Variants of a minibinder against ribonuclease Z

The target is ribonuclease Z from Flavobacteriia: MKIDQNSKYTLLYADEENIKVFLEKLNNELDNLEKENIIVTFSDNFKRKKEDFLLFLDIAAHKKELGTSFVLVYKDIDADDYPEDFNIVPTLTEAEDILDMEAMERELGF

The starting binder is: SGFEERYKARHRILADKALEKAYAKWDELSGASQARVKELEARYKFYLKNDPRTTSHQYADVIRGLIALL

Computed backbone of the complex, before any changes:
């Protein structure tokens, strides 16, 4: 797992053997990232099943409760396979746009 | 795409909420701020009539303009 921080969010690059190994490392980092917006990207050869992204639902709900954003970036995603309020998008630009929109939502009292 | 339409829909909901909040505190706004709310509302209504050609960025500009008055 590679970590790159900027003023708007922490970018995580998942390059582990599988999603379960990545999740173990992510769960160990969550306390350090409590106040951070998080965007997760994946290596091109990252091994996964379509349903594996649903393993992030609990983390996403926790980050939302903390008043932060959590977004997955994965190429060739079909958004219809996931809950409507689950933030998974095909590009980093779209992930950044979600962060901006959710910040506006929070300013308006969502 | 399905994502972009859902994303625009989220922005429309947020614009509606921003206008609702602006009118909820209408009597607290200056005359200049009231005029600006009316201007942004008119722009939003124009965008709604032209929604297929309206981008999420255009809705976001309306939302940010309203937040700045609140």
């Amino acid at each position: 797992m590679k970590i790159d921080q900027n003023s708007k969010y922490t970018l995580l690059y998942a390059d582990e053997e599988n999603i379960k190994v990545f999740l173990e490392k992510l769960n160990n980092e969550l306390d350090n990232l409590e106040k951070e917006n998080i965007i997760v990207t994946f290596s091109d050869n990252f091994k996964r099943k379509k349903e594996d992204f649903l393993l992030f639902l609990d983390i996403a709900a926790h980050k939302k409760e903390l008043g932060t954003s959590f977004v997955l970036v994965y190429k060739d995603i079909d958004a219809d396979d996931y809950p409507e309020d689950f933030n998974i998008v095909p590009t980093l630009t779209e992930a950044e746009d979600i962060l901006d929109m959710e910040a506006m939502e929070r300013e308006l009292g969502f | 795409s399905g994502f972009e339409e859902r994303y625009k829909a989220r922005h429309r909901i947020l614009a509606d909420k921003a206008l609702e909040k602006a009118y909820a505190k209408w009597d607290e706004l200056s005359g200049a701020s009231q005029a600006r709310v009316k201007e942004l509302e008119a722009r939003y209504k124009f965008y709604l009539k032209n929604d297929p050609r309206t981008t999420s960025h255009q809705y976001a500009d309306v939302i940010r303009g309203l937040i700045a008055l609140l």

All structures and binding outcomes here are computer predictions, not measurements.

The binder's Leu14, on helix 1, rests against the target's Glu105, Leu108 and Phe110. What happens if we change leucine 14 to phenylalanine? The substitution is predicted to impair binding severely. No reliable bound arrangement emerges, perhaps because the rigid ring cannot fit where leucine does.

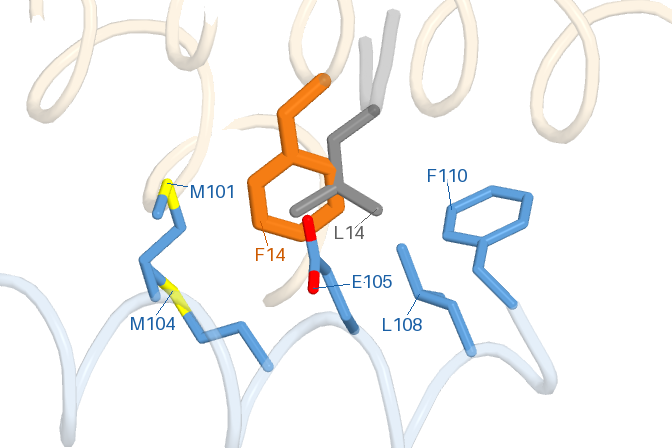
Leucine 14 to phenylalanine, with the old side chain gray, the new one orange and target residues, including Glu105, Leu108 and Phe110, blue. The close-ups each come from a single predicted structure, whose polar contacts are dashed; the description keeps to bonds found in a majority of the models.

On helix 3, Ala60 grazes the target's Met104. How about alanine 60 to phenylalanine? The modelled interface deteriorates. The ring does lie against Met104, so the contacts alone do not explain the loss.

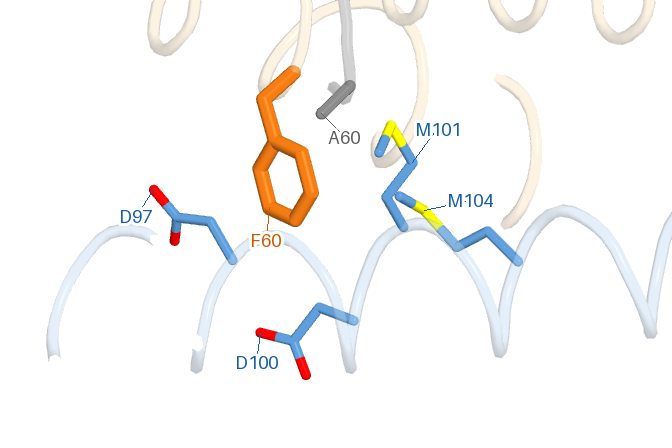
Alanine 60 to phenylalanine, near the target's Met101 and Met104.

The binder's Arg10 touches the target's Met101 and forms salt bridges with its Glu102 and Glu105, while Lys17 shares the target's Phe110 with Leu14. What follows from arginine 10 to lysine, leucine 14 to tyrosine and lysine 17 to arginine? Predicted binding diminishes sharply, leaving no convincing complex. Both charges survive, which casts suspicion on the ring at 14 without isolating it.

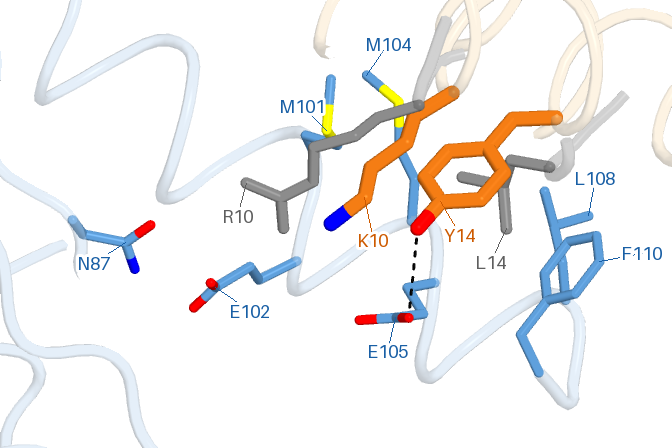
Leucine 14 to tyrosine and arginine 10 to lysine, with the target's Glu102, Glu105 and Leu108.

Arg6 pairs with the target's Asp80, and Ile63 meets its Met104. Tyr7 lies against the target's Asp97, Ile98 and Met101, hydrogen bonding to the backbone of the first two. What if we combine arginine 6 to valine, tyrosine 7 to histidine and isoleucine 63 to tyrosine? The set is predicted to be very harmful, and the binder cannot be placed reliably. A lost salt bridge or crowding at 63 could be responsible.

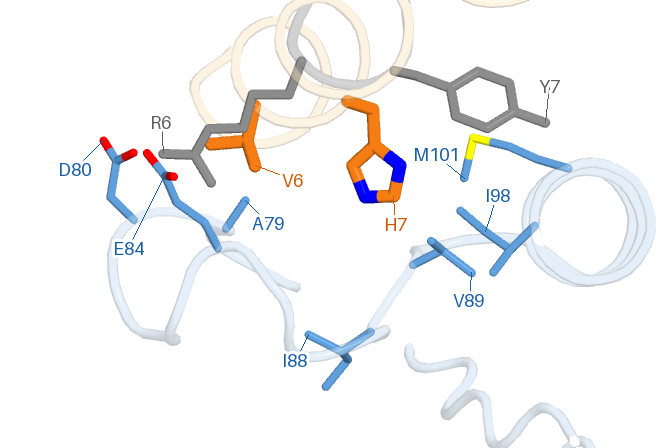
Tyrosine 7 to histidine and arginine 6 to valine, with the target's Asp80, Ile98 and Met101.

What does tyrosine 7 to histidine do alone, at that same spot? It is predicted to improve binding, and this mutant becomes the running best. Histidine only brushes the target's Glu94, Ile98 and Met101. Meanwhile, the binder's His57 gains a hydrogen bond to the target's Asp97, and Phe3 trades the target's Glu94 and Ile98 for Ala79 and Pro90. A smaller side chain may let the helices settle more comfortably.

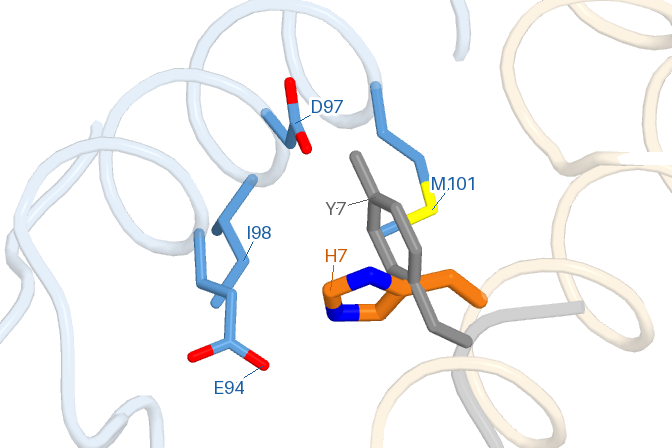
Tyrosine 7 to histidine, with the target's Glu94, Asp97, Ile98 and Met101.

Near His7, His11 touches the target's Met101, and farther along helix 1, Lys21 touches its Leu108. How do histidine 7 to methionine, histidine 11 to isoleucine and lysine 21 to tyrosine fare? They are predicted to be harmless but no help, and are not kept. Met7 nestles against the target's Asp97, Ile98 and Met101, Ile11 retains Met101, and Tyr21 hydrogen bonds to the Leu108 backbone. Phe3 returns to its original partners, so gains and losses may cancel.

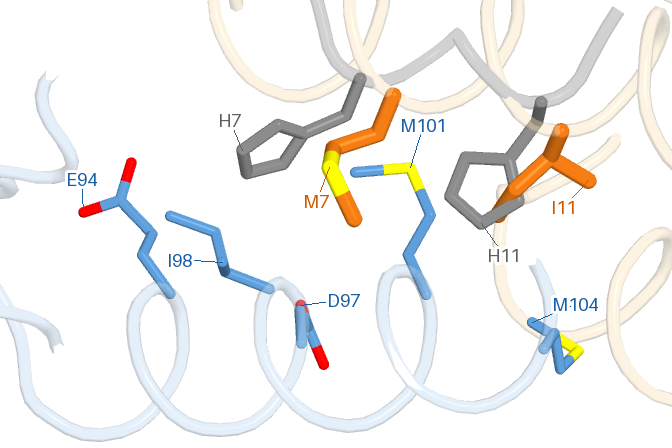
Histidine 7 to methionine and histidine 11 to isoleucine, with the target's Asp97, Ile98 and Met101.

Leu14 touches both an acid, the target's Glu105, and its nonpolar Leu108 and Phe110. What would you expect from leucine 14 to lysine? The modelled interface deteriorates drastically, with no dependable placement remaining. Burying a charge probably costs more than pairing with Glu105 could repay.

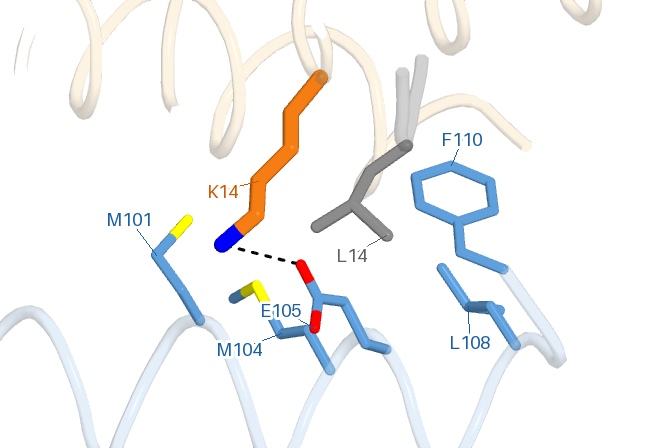
Leucine 14 to lysine, with the target's Glu105, Leu108 and Phe110.

And lysine 17 to arginine by itself, where the binder leans on the target's Phe110? Predicted binding is essentially unchanged, and lysine stays. Arginine keeps the contact, suggesting that either long side chain can cover the ring.

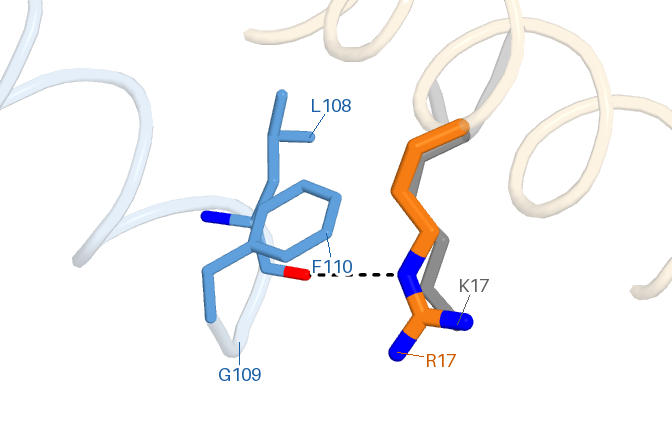
Lysine 17 to arginine, beside the target's Leu108 and Phe110.

In the running best, Phe3 touches the target's Ala79, Val89 and Pro90, Arg6 its Ala79 and Glu84, and Lys17 its Phe110. What comes of phenylalanine 3 to valine, arginine 6 to lysine and lysine 17 to histidine? Together they are predicted to impair binding. Val3 meets the target's Val89 and Glu94, Lys6 forms a salt bridge with its Glu84, and His17 hydrogen bonds to its Leu108 backbone. These new polar links may not make up for lost packing around Ala79.

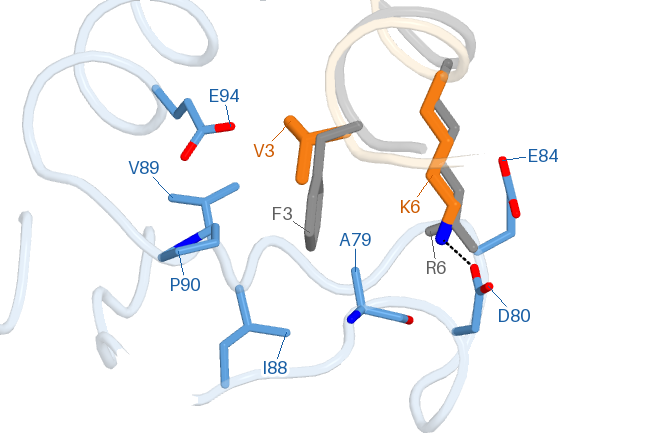
Phenylalanine 3 to valine and arginine 6 to lysine, with the target's Ala79, Glu84 and Val89.

What if only the residue against the target's Ala79 and Glu84 changes, arginine 6 to tyrosine? This is predicted to diminish binding greatly. Tyrosine keeps just Glu84, although the binder's Arg64 gains a salt bridge to the target's Asp100. A flexible, positive side chain probably suits this acidic neighbourhood better than a neutral ring.

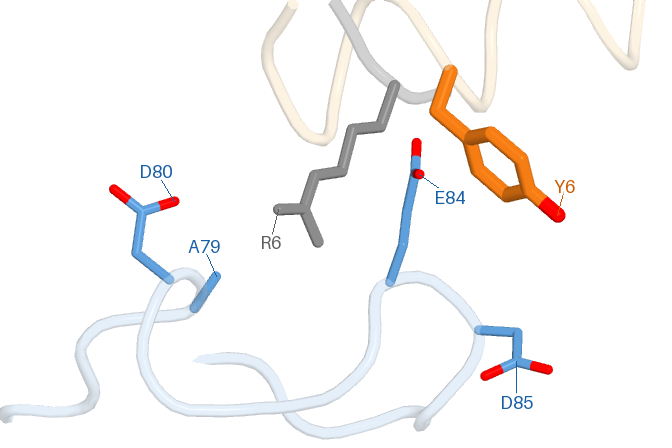
Arginine 6 to tyrosine, with the target's Ala79, Asp80, Glu84 and Asp85.

Phe3 sits on the target's Val89, Arg10 spans its Glu102 and Glu105, and Ala18 faces its Leu108. Where do phenylalanine 3 to tryptophan, arginine 10 to valine and alanine 18 to glutamine lead? The predicted harm is large, and no trustworthy complex forms. Added bulk at two sites and lost charge at the third could each contribute.

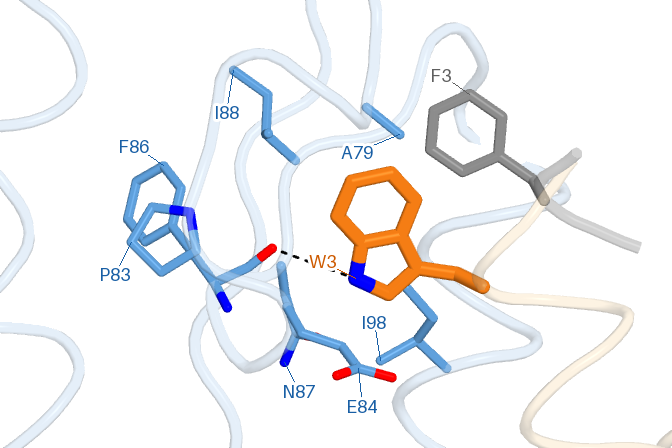
Phenylalanine 3 to tryptophan, with the target's Ala79, Glu84 and Ile98.

His11 contacts the target's Met101 and Ala18 its Leu108, which the binder's terminal Leu70 scarcely reaches. What about histidine 11 to tyrosine, alanine 18 to valine and leucine 70 to glutamine? The modelled interface deteriorates badly. Tyr11 hydrogen bonds to the target's Asp97, but His57 loses its bond there. Similarly, Val18 touches Leu108 while Leu14 loses it, and Gln70 stays peripheral. The enlarged residues may displace useful neighbours.

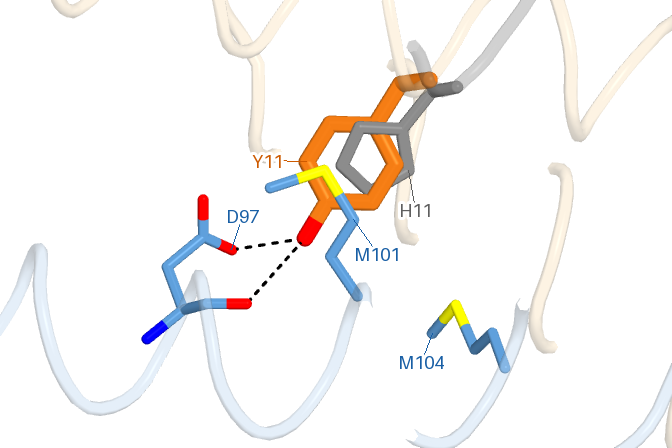
Histidine 11 to tyrosine, with the target's Asp97, Met101 and Met104.

Given Arg10's contacts with the target's Met101, Glu102 and Glu105, how does arginine 10 to valine do alone? It is predicted to be harmful, though less so than the triple mutant containing it. Valine still touches Met101, so the missing salt bridges are the likely cause.

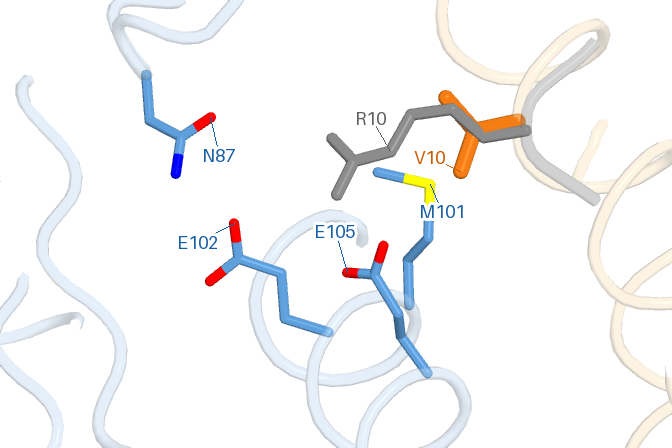
Arginine 10 to valine, with the target's Met101, Glu102 and Glu105.

Back on helix 3, Ile63 presses on the target's Met104. What is the effect of isoleucine 63 to valine? It is predicted to boost binding, and joins His7 in the running best. Valine holds on to Met104, and His57 adds packing against the target's Asp97. One carbon fewer may let the helix sit closer.

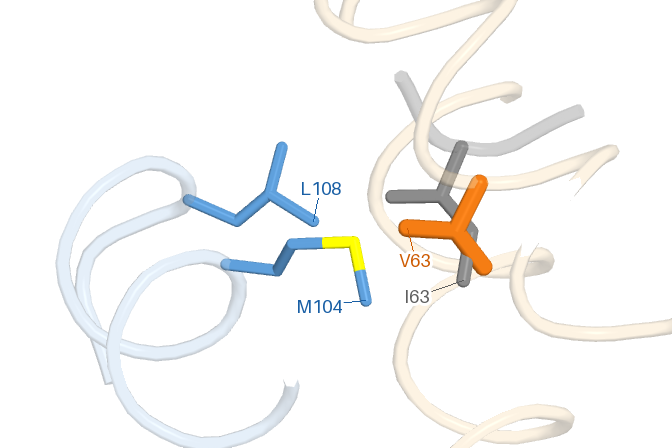
Isoleucine 63 to valine, with the target's Met104 and Leu108.

Now His7 rests on the target's Ile98 and Met101, Ile13 on its Phe110, and Lys21 on its Leu108. What do histidine 7 to methionine, isoleucine 13 to valine and lysine 21 to methionine bring? They are predicted to be helpful, and all three carry forward. Each keeps its partners, Met7 adds the target's Asp97, and Phe3 shifts back to its Glu94 and Ile98. Flexible nonpolar chains plausibly suit these surfaces, but Met7 also appears in a neutral mutant, and no single substitution can take the credit.

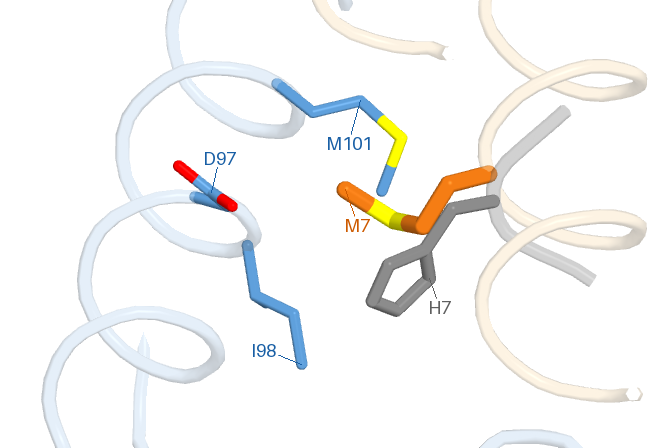
Histidine 7 to methionine, with the target's Asp97, Ile98 and Met101.

Leu14 now lies among the target's Met104, Glu105, Leu108 and Phe110. How does leucine 14 to histidine turn out? It is predicted to impair binding heavily. Histidine hydrogen bonds to Glu105 but loses Met104 and Leu108, the binder shifts, and Arg6 loses its salt bridge to the target's Asp80. A polar ring seems a poor match for this largely hydrophobic site.

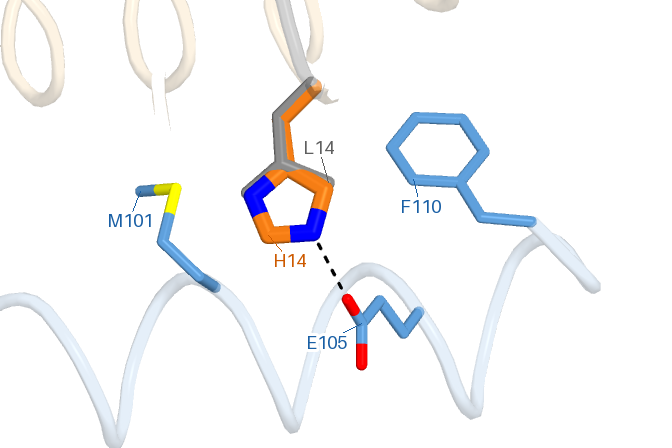
Leucine 14 to histidine, with the old binder overlaid on the new pose beside the target's Met101, Glu105 and Phe110.

With Phe3 against the target's Val89, Glu94 and Ile98, what does phenylalanine 3 to valine do alone? It is predicted to be harmless, with no gain, so phenylalanine remains. Valine gives up Ile98, while Arg6 picks up the target's Glu84 and a hydrogen bond to its Ala79 backbone, which may compensate.

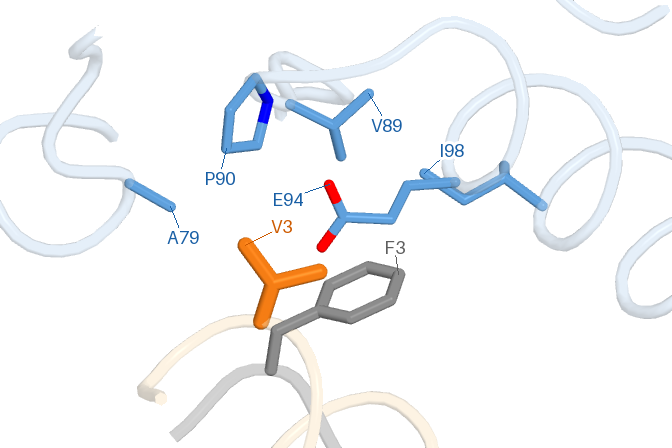
Phenylalanine 3 to valine, with the target's Val89, Glu94 and Ile98.

The best design overall carries tyrosine 7 to methionine, isoleucine 13 to valine, lysine 21 to methionine and isoleucine 63 to valine, and is predicted to bind far better than the start: SGFEERMKARHRVLADKALEMAYAKWDELSGASQARVKELEARYKFYLKNDPRTTSHQYADVVRGLIALL

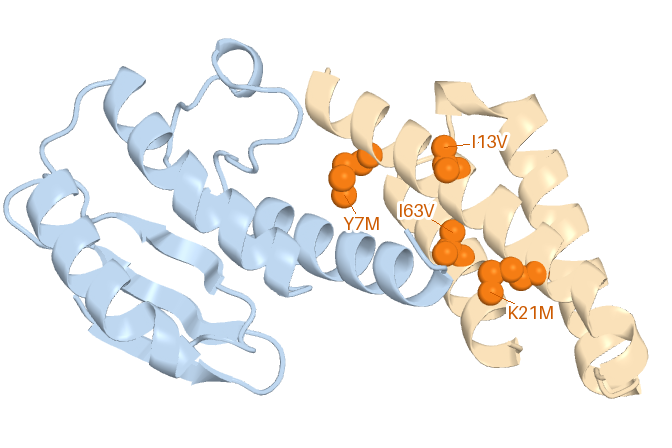
The final complex, with the target pale blue, the binder pale orange and side chains that differ from the start as orange spheres.

What, then, does this target want? The predictions favor leucine at binder position 14, against the target's Met104, Leu108 and Phe110, with arginines at 6 and 10 facing its acidic Asp80, Glu102 and Glu105. They favor histidine or methionine over tyrosine at 7, and a compact valine at 63 on the target's Met104, with the binder's His57 reaching its Asp97. There is latitude for phenylalanine or valine at 3, and lysine or arginine at 17. They argue against rings or a positive charge at 14, phenylalanine at 60, and exchanging the arginine at 6 or 10 for a neutral residue.